# Antibody recognition of a Bacillaceae DUF1832 protein

The surface covered by the antibody in this study was largely helical and rich in charged side chains, with a few hydrophobic residues among them and short loops alongside. It belonged to a DUF1832 domain-containing protein from Bacillaceae. All structures and binding outcomes described here were predicted by computation, and none came from an experiment.

Target: MSNRRMLLSEEGKQILDRVVDSLECERPMAVKIALAKGISISEGPVSEQYSPGKNKWTIPDNIIKDKEFLLFKHLIINEVSTPLTDDDLHKHMLAFIEKGLRKLEDDLENKTSMEDFRLRII

Starting Fv: VH: EVQLVQSGAEVKKPGSSVKVSCKASGGTFSNIRISWVRQAPGQGLEWMGGIFPANGNKNYAQKFQGRVTITADESTSTAYMELSSLRSEDTAVYYCARGPMSYNPQRAYSWGQGTLVTVSS VL: NFMLTQPHSVSESPGKTVTISCTRSSGSFRFYPIYWYQQRPGSAPTTVIYRYPYRNSGVPDRFSGSIDSSSNSASLTISGLKTEDEADYYCQSLDFNPIEYVFGGGTKLTVL

The predicted pose of the binder on its target:
């Protein structure tokens, strides 16, 4: 298994499916929203570990392309404050996605309305 | 670890109201959701409503809409549930419970000890 | 609005495995979290599973949850059954808009 493969945990995938359903958006967009949220709420690298579970899901390699990839790479390096190999970059990227998904799930459970939830992530 | 301690048992007359308190200790109050659940004698659990103290968002079960008021005081780490227009069928043990936040998965899920409310004439 | 349906009772011998089902009437368990609670007589409930698949702190790994999307059901499985597992077990799930939590009717587990 290559270190650059991003295997989303079982719970992470369940949350992703709920986010996709709630936002009525495409899965690639939901992954990017989760990544952005995870970076935005973090202070340095993600220290939490996420149980992989039985039914892990591989995030497709082509979800984040060209300019988006460079943007997220820059944001991640600034957040973790060190140069990263491609493998380390993907490990941090996955961790931020996992964290962001959980924050989004909490927002869903604590929202006043679905409209309020959508406004908070935009 | 958040511990939940509830107020003591109460005896009430029909038509009155009751306010049960739930004090949280051993953690942050603002980042947890507090739920209220009741159980009539010999019956199952019934969700009444909940509050997220950080933003004050609250939700009530449809059955209790209009009779229940849930509040929280962050300065005292205390949540309250008030049930009005009491009837004999409101006789139950009332529980508060905290759920873990997915964002902070290491926190234990916990329940208060329960508060018996007896409604009799 | 939805309902959660549980069997009224199940029984099994010590050391064996028991499964308690919970069926959701509408909305897929794929999109809605499931919780499991244990309540011994005279005691407050305790949480076993929160937002499947997580076990609550201090819960032994012989307690596990599962979801079957084809039947829209969730299950709590208790292996290596012990006499102290005798209790009422409740499932819980929710809708998100508006937020409303619903308990199943509860299942009395008898260990014979």
């Amino acid at each position: 298994m290559s270190n650059r493969r991003m295997l989303l945990s079982e719970e992470g995938k369940q949350i992703l499916d709920r986010v996709v359903d709630s936002l009525e958006c495409e899965r690639p967009m939901a992954v990017k929203i989760a990544l952005a949220k995870g970076i935005s709420i973090s202070e340095g690298p993600v220290s939490e570990q996420y149980s992989p579970g039985k039914n892990k899901w591989t995030i497709p390699d082509n979800i984040i392309k060209d300019k988006e990839f460079l943007l997220f790479k820059h944001l991640i390096i600034n957040e973790v404050s060190t140069p990263l190999t491609d493998d380390d970059l993907h490990k941090h990227m996955l961790a931020f996605i996992e964290k962001g998904l959980r924050k989004l799930e909490d927002d869903l459970e604590n929202k006043t309305s679905m409209e309020d939830f959508r406004l908070r992530i935009i | 670890e958040v511990q939940l301690v509830q107020s003591g048992a109460e005896v009430k007359k029909p038509g009155s109201s009751v306010k049960v308190s739930c004090k949280a200790s051993g953690g942050t109050f603002s980042n947890i959701r507090i739920s209220w659940v009741r159980q009539a004698p010999g019956q199952g659990l019934e969700w009444m409503g909940g509050i997220f103290p950080a933003n004050g968002n609250k939700n009530y079960a449809q059955k209790f809409q209009g009779r229940v008021t849930i509040t929280a005081d962050e300065s005292t780490s205390t949540a309250y549930m008030e049930l009005s227009s009491l009837r004999s069928e409101d006789t139950a043990v009332y529980y508060c419970a905290r759920g873990p936040m997915s964002y902070n998965p290491q926190r234990a899920y916990s329940w208060g000890q329960g508060t018996l409310v007896t409604v009799s004439s | 609005n939805f309902m959660l349906t549980q069997p009224h009772s199940v029984s099994e011998s010590p050391g064996k495995t028991v499964t308690i089902s919970c069926t959701r009437s509408s909305g897929s368990f794929r999109f809605y979290p499931i919780y499991w609670y244990q309540q011994r007589p005279g005691s407050a409930p305790t949480t076993v599973i929160y937002r499947y698949p997580y076990r609550n702190s201090g819960v032994p790994d012989r307690f596990s949850g599962s979801i079957d999307s084809s039947s829209n059901s969730a299950s709590l499985t208790i292996s290596g059954l012990k006499t102290e597992d005798e209790a009422d077990y409740y499932c819980q799930s929710l809708d998100f808009n508006p937020i409303e939590y619903v308990f199943g009717g509860g299942t009395k587990l008898t260990v014979l």

Antibody residues are marked HC (heavy chain) or LC (light chain), and unmarked residues are the target's. Numbering is sequential along each chain. Every variant was built on, and compared with, the baseline: the best design up to that point.

## HC S102G

This mutation removed a serine side chain from CDR-H3. Its partners were unknown, because the starting design could not be placed reliably on the target. The variant came out behind in the prediction. Its placement was also uncertain, so no contacts explained the loss.

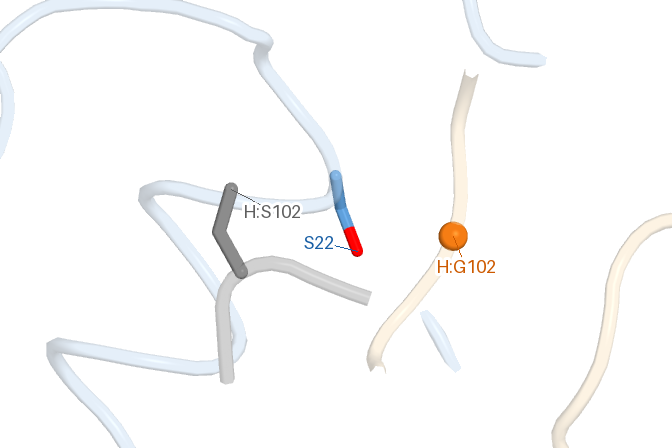
HC S102G near target S22, with the old binder overlaid on the new pose, the old side chain in gray, the new residue in orange and the target in blue. Each close-up shows one of several predicted models, with close polar atoms joined by dashes; the text counts only contacts that most of the models share.

## HC F52S

In CDR-H2, an aromatic residue with no established partner became a small, polar serine. The change was predicted to be deleterious. No dependable binding mode emerged, leaving the loss of hydrophobic surface as only a possible cause.

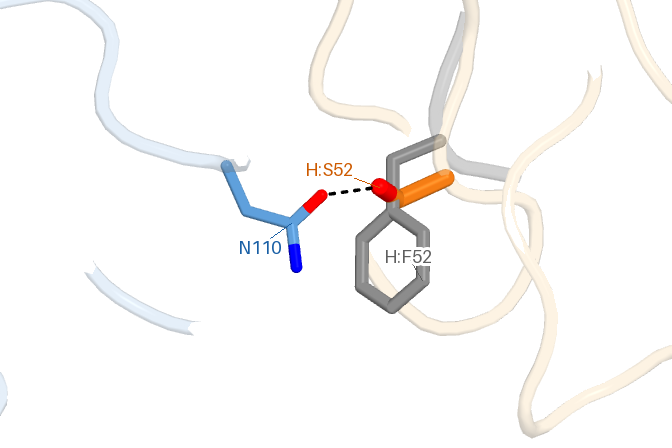
HC F52S beside target N110.

## HC S102L / LC Y32D

Leucine replaced the CDR-H3 serine, and aspartate replaced a CDR-L1 tyrosine whose contacts were likewise unknown. The pair was expected to reduce affinity. The complex remained ill-defined, and neither mutation could be blamed individually.

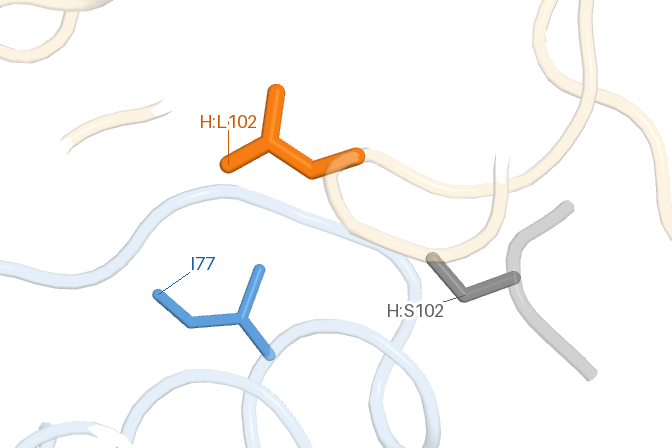
HC S102L near target I77, with the old binder overlaid on the new pose.

## HC F52N

The CDR-H2 phenylalanine, still without known contacts, became asparagine. This was predicted to diminish binding, and the starting design remained the baseline. With serine and asparagine both falling short, the position seemed to prefer a large nonpolar group, though no reliable structure showed why.

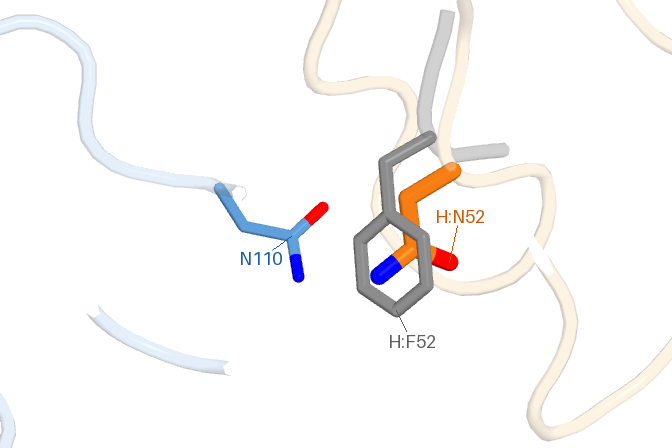
HC F52N beside target N110.

## HC N57A / LC Y32D / LC Y52R

This variant shortened a CDR-H2 asparagine to alanine and exchanged tyrosines in CDR-L1 and CDR-L2 for charged residues. None of the old residues had a defined partner. The combination was predicted to boost binding greatly and became the baseline.

The antibody now adopted a well-defined position. HC A57 rested against T112, LC D32 formed a salt bridge with R18, and LC R52 hydrogen-bonded to Q14. Charge pairing and a close-fitting methyl group plausibly helped to settle the complex, but the gain belonged to the set as a whole.

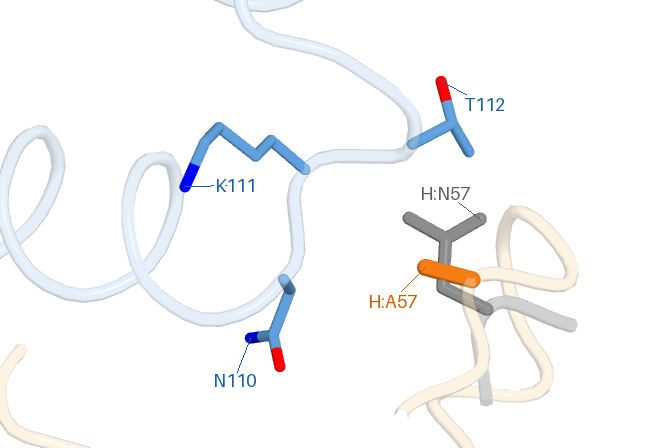
HC N57A with target N110, K111 and T112.

## HC F52I / HC M101G / HC S102P

Of the residues replaced here, HC F52 lay against N110 and HC M101 against D106. HC S102 touched R102 and hydrogen-bonded to E105, with a backbone hydrogen bond to D106 as well. The variant came out far behind in the prediction.

Its position on the target was no longer certain. Proline lacks a backbone hydrogen-bond donor and glycine adds flexibility, so CDR-H3 may have lost its shape, although removing the aromatic ring could also have mattered.

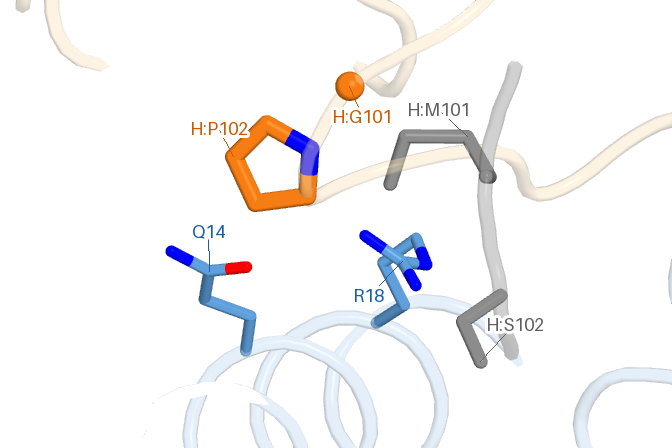
HC M101G/S102P near target Q14 and R18, with the old binder overlaid on the new pose.

## HC Y103L / LC Y54F

Both mutations replaced tyrosines. HC Y103 nestled among I41, K99, R102 and K103 and made a backbone hydrogen bond to D106, while LC Y54 touched and hydrogen-bonded to E11. Together the changes were expected to hurt.

HC L103 kept the other contacts but no longer reached I41. LC F54 lay against E10 and E11 with no hydroxyl to donate, and the bond from LC R52 to Q14 disappeared. Either the shorter reach or the lost hydrogen bonding could have been responsible.

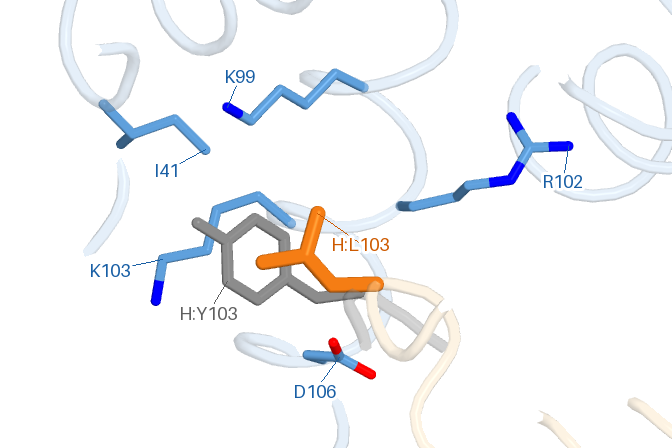
HC Y103L among target I41, K99, R102, K103 and D106.

## HC G99R

Arginine replaced a CDR-H3 glycine that had no consistent contact with the target. The mutation was expected to enhance affinity and was carried forward. HC R99 formed a salt bridge with E109, and HC S102 gained a hydrogen bond to D106. The long cationic side chain probably helped by reaching a carboxylate that glycine could not.

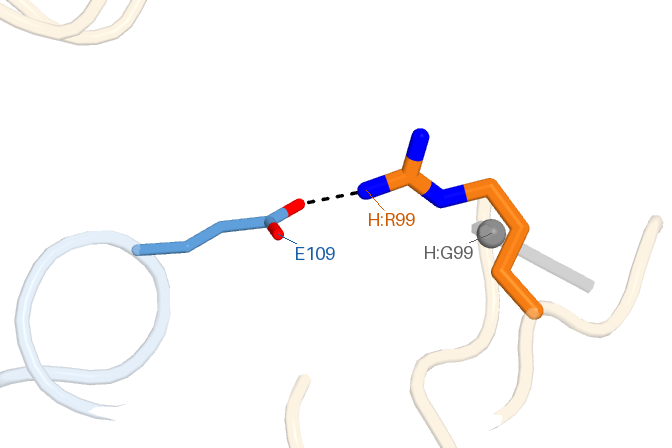
HC G99R beside target E109.

## LC F31Q / LC R52Y

Glutamine replaced LC F31, which leaned on D17 and made a backbone hydrogen bond to R18. LC R52, by now only grazing E10 and Q14, reverted to tyrosine. The pair was predicted to be beneficial, and both mutations entered the baseline.

LC Q31 lay along D17, R18 and D21 and hydrogen-bonded to D21, while LC Y52 touched and hydrogen-bonded to E10. Nearby, LC R30 gained a salt bridge with D17, and LC F29 and LC D32 gained backbone hydrogen bonds to Q14, though HC Y103 lost touch with K99. Neutral donors appeared to suit this acidic stretch, but their contributions could not be separated.

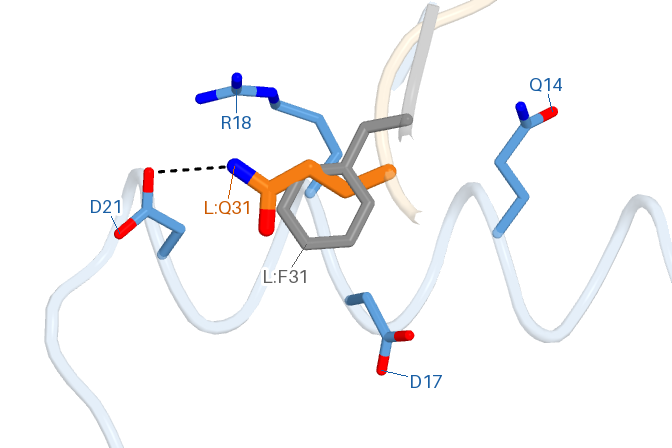
LC F31Q with target Q14, D17, R18 and D21.

## LC Q31R / LC D32Q

These mutations made CDR-L1 more positive, replacing the glutamine bonded to D21 and the aspartate paired with R18. They were predicted to diminish binding sharply.

LC R31 formed a salt bridge with D21, but LC Q32 scarcely reached R18. The links from LC R30 to D17 and from LC F29 to Q14 were lost, and R18 sat near the like-charged LC R51. The new ion pair apparently could not compensate for leaving R18 unpaired in positive surroundings.

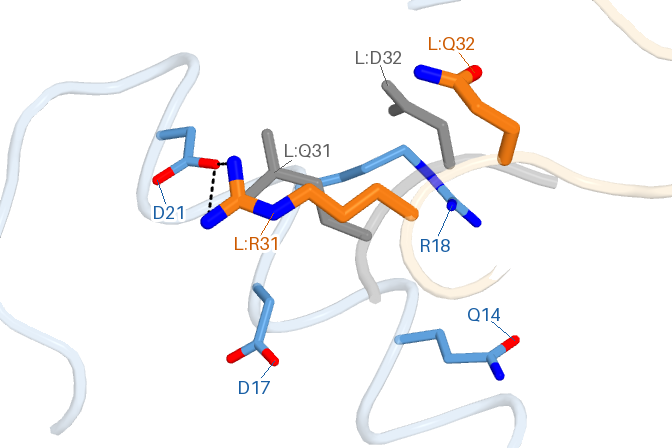
LC Q31R/D32Q with target Q14, D17, R18 and D21.

## LC Q31D

Here aspartate replaced the glutamine that spanned D17, R18 and D21. The variant came out behind in the prediction. LC D31 made only a backbone hydrogen bond to R18, LC R30 lost its bridge to D17, and LC R51 again lay close to R18. A short, negative side chain was probably a poor match for the carboxylates of D17 and D21.

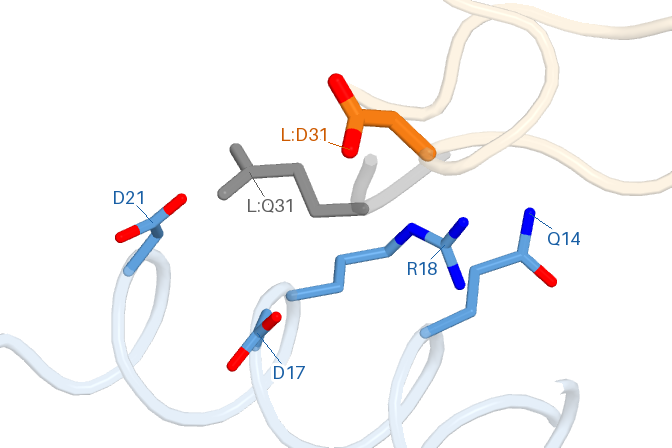
LC Q31D with target Q14, D17, R18 and D21.

## LC I99N

In CDR-L3, an isoleucine resting against E109 became asparagine, similar in size but polar. The mutation was predicted to be strongly deleterious.

LC N99 hydrogen-bonded to the backbone of E109, and contacts shifted across the interface: HC A57 traded T112 for N110, LC Q31 left D17, and LC R51 left I15. New hydrogen bonds, here and elsewhere, seemingly could not replace nonpolar packing that had helped to seat the antibody.

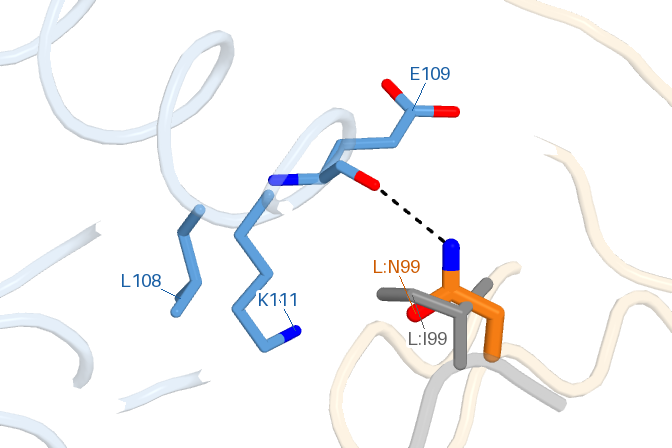
LC I99N with target L108, E109 and K111.

## LC D32Y

The starting tyrosine returned in place of the aspartate, which paired with R18 and made a backbone hydrogen bond to Q14. This was expected to reduce affinity severely.

LC Y32 merely brushed Q14 and R18, and neighboring LC Q31 lost its hydrogen bond to D21 and its packing against D17 and R18. This single mutation isolated the value of the aspartate, which probably both balanced R18 and held CDR-L1 in place.

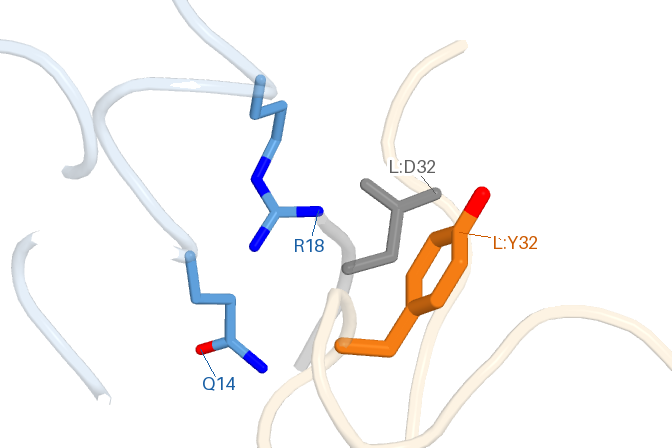
LC D32Y beside target Q14 and R18.

## LC R30Q / LC F96L

Glutamine replaced the arginine paired with D17. Leucine replaced a CDR-L3 phenylalanine that fitted among R18, E105, L108 and E109 and made a backbone hydrogen bond to K111. In the prediction, this variant came out far behind.

LC Q30 offered a backbone hydrogen bond to Q14 instead of the salt bridge, and LC L96 lost contact with E105 while keeping the rest. LC Y52 also lost its bond to E10, and LC R51 lay near R18. The missing charge, the smaller side chain or both may have caused the decline.

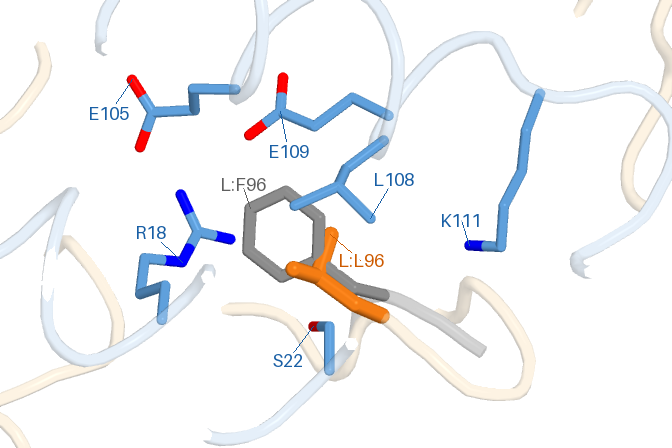
LC F96L among target R18, S22, E105, L108, E109 and K111.

## HC N57A / HC G99R / LC F31Q / LC Y32D

The best design overall differed from the start by these mutations. It came out far ahead of the start in the prediction, with a confidently modelled interface.

Final Fv: VH: EVQLVQSGAEVKKPGSSVKVSCKASGGTFSNIRISWVRQAPGQGLEWMGGIFPANGAKNYAQKFQGRVTITADESTSTAYMELSSLRSEDTAVYYCARRPMSYNPQRAYSWGQGTLVTVSS VL: NFMLTQPHSVSESPGKTVTISCTRSSGSFRQDPIYWYQQRPGSAPTTVIYRYPYRNSGVPDRFSGSIDSSSNSASLTISGLKTEDEADYYCQSLDFNPIEYVFGGGTKLTVL

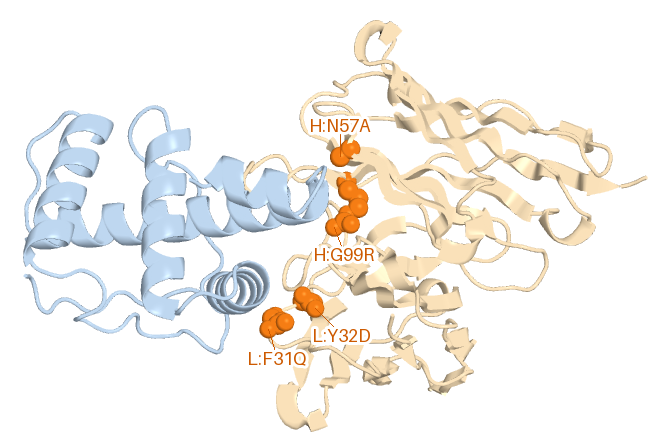
The final complex, with the target in pale blue, the antibody in pale orange and the side chains that differ from the start as orange spheres.

## What the predictions favored

Along the helix from E10 to D21, the predictions favored closely matched polar chemistry: a carboxylate at LC 32 for R18 and a long, neutral amide at LC 31 for D21. Arginine at LC 30 for D17, and tyrosines at LC 52 and LC 54 for E10 and E11, fitted the same pattern, although they were changed only alongside other residues.

Around E109, the preference was for positive charge beside nonpolar packing. HC R99 joined HC R33 in pairing with the carboxylate, while LC I99 lay against the same residue. Aromatic rings at HC 52, HC 103 and LC 96, serine at HC 102 and alanine at HC 57 also appeared favorable, on evidence from combined mutations or uncertain structures.

The changes to avoid were those that left R18 without its acidic partner, put a carboxylate beside D17 and D21, or made LC 99 polar. Trimming the aromatic residues or introducing glycine and proline into CDR-H3 also looked risky. A new hydrogen bond or salt bridge did not ensure better predicted binding when it cost the contacts around it.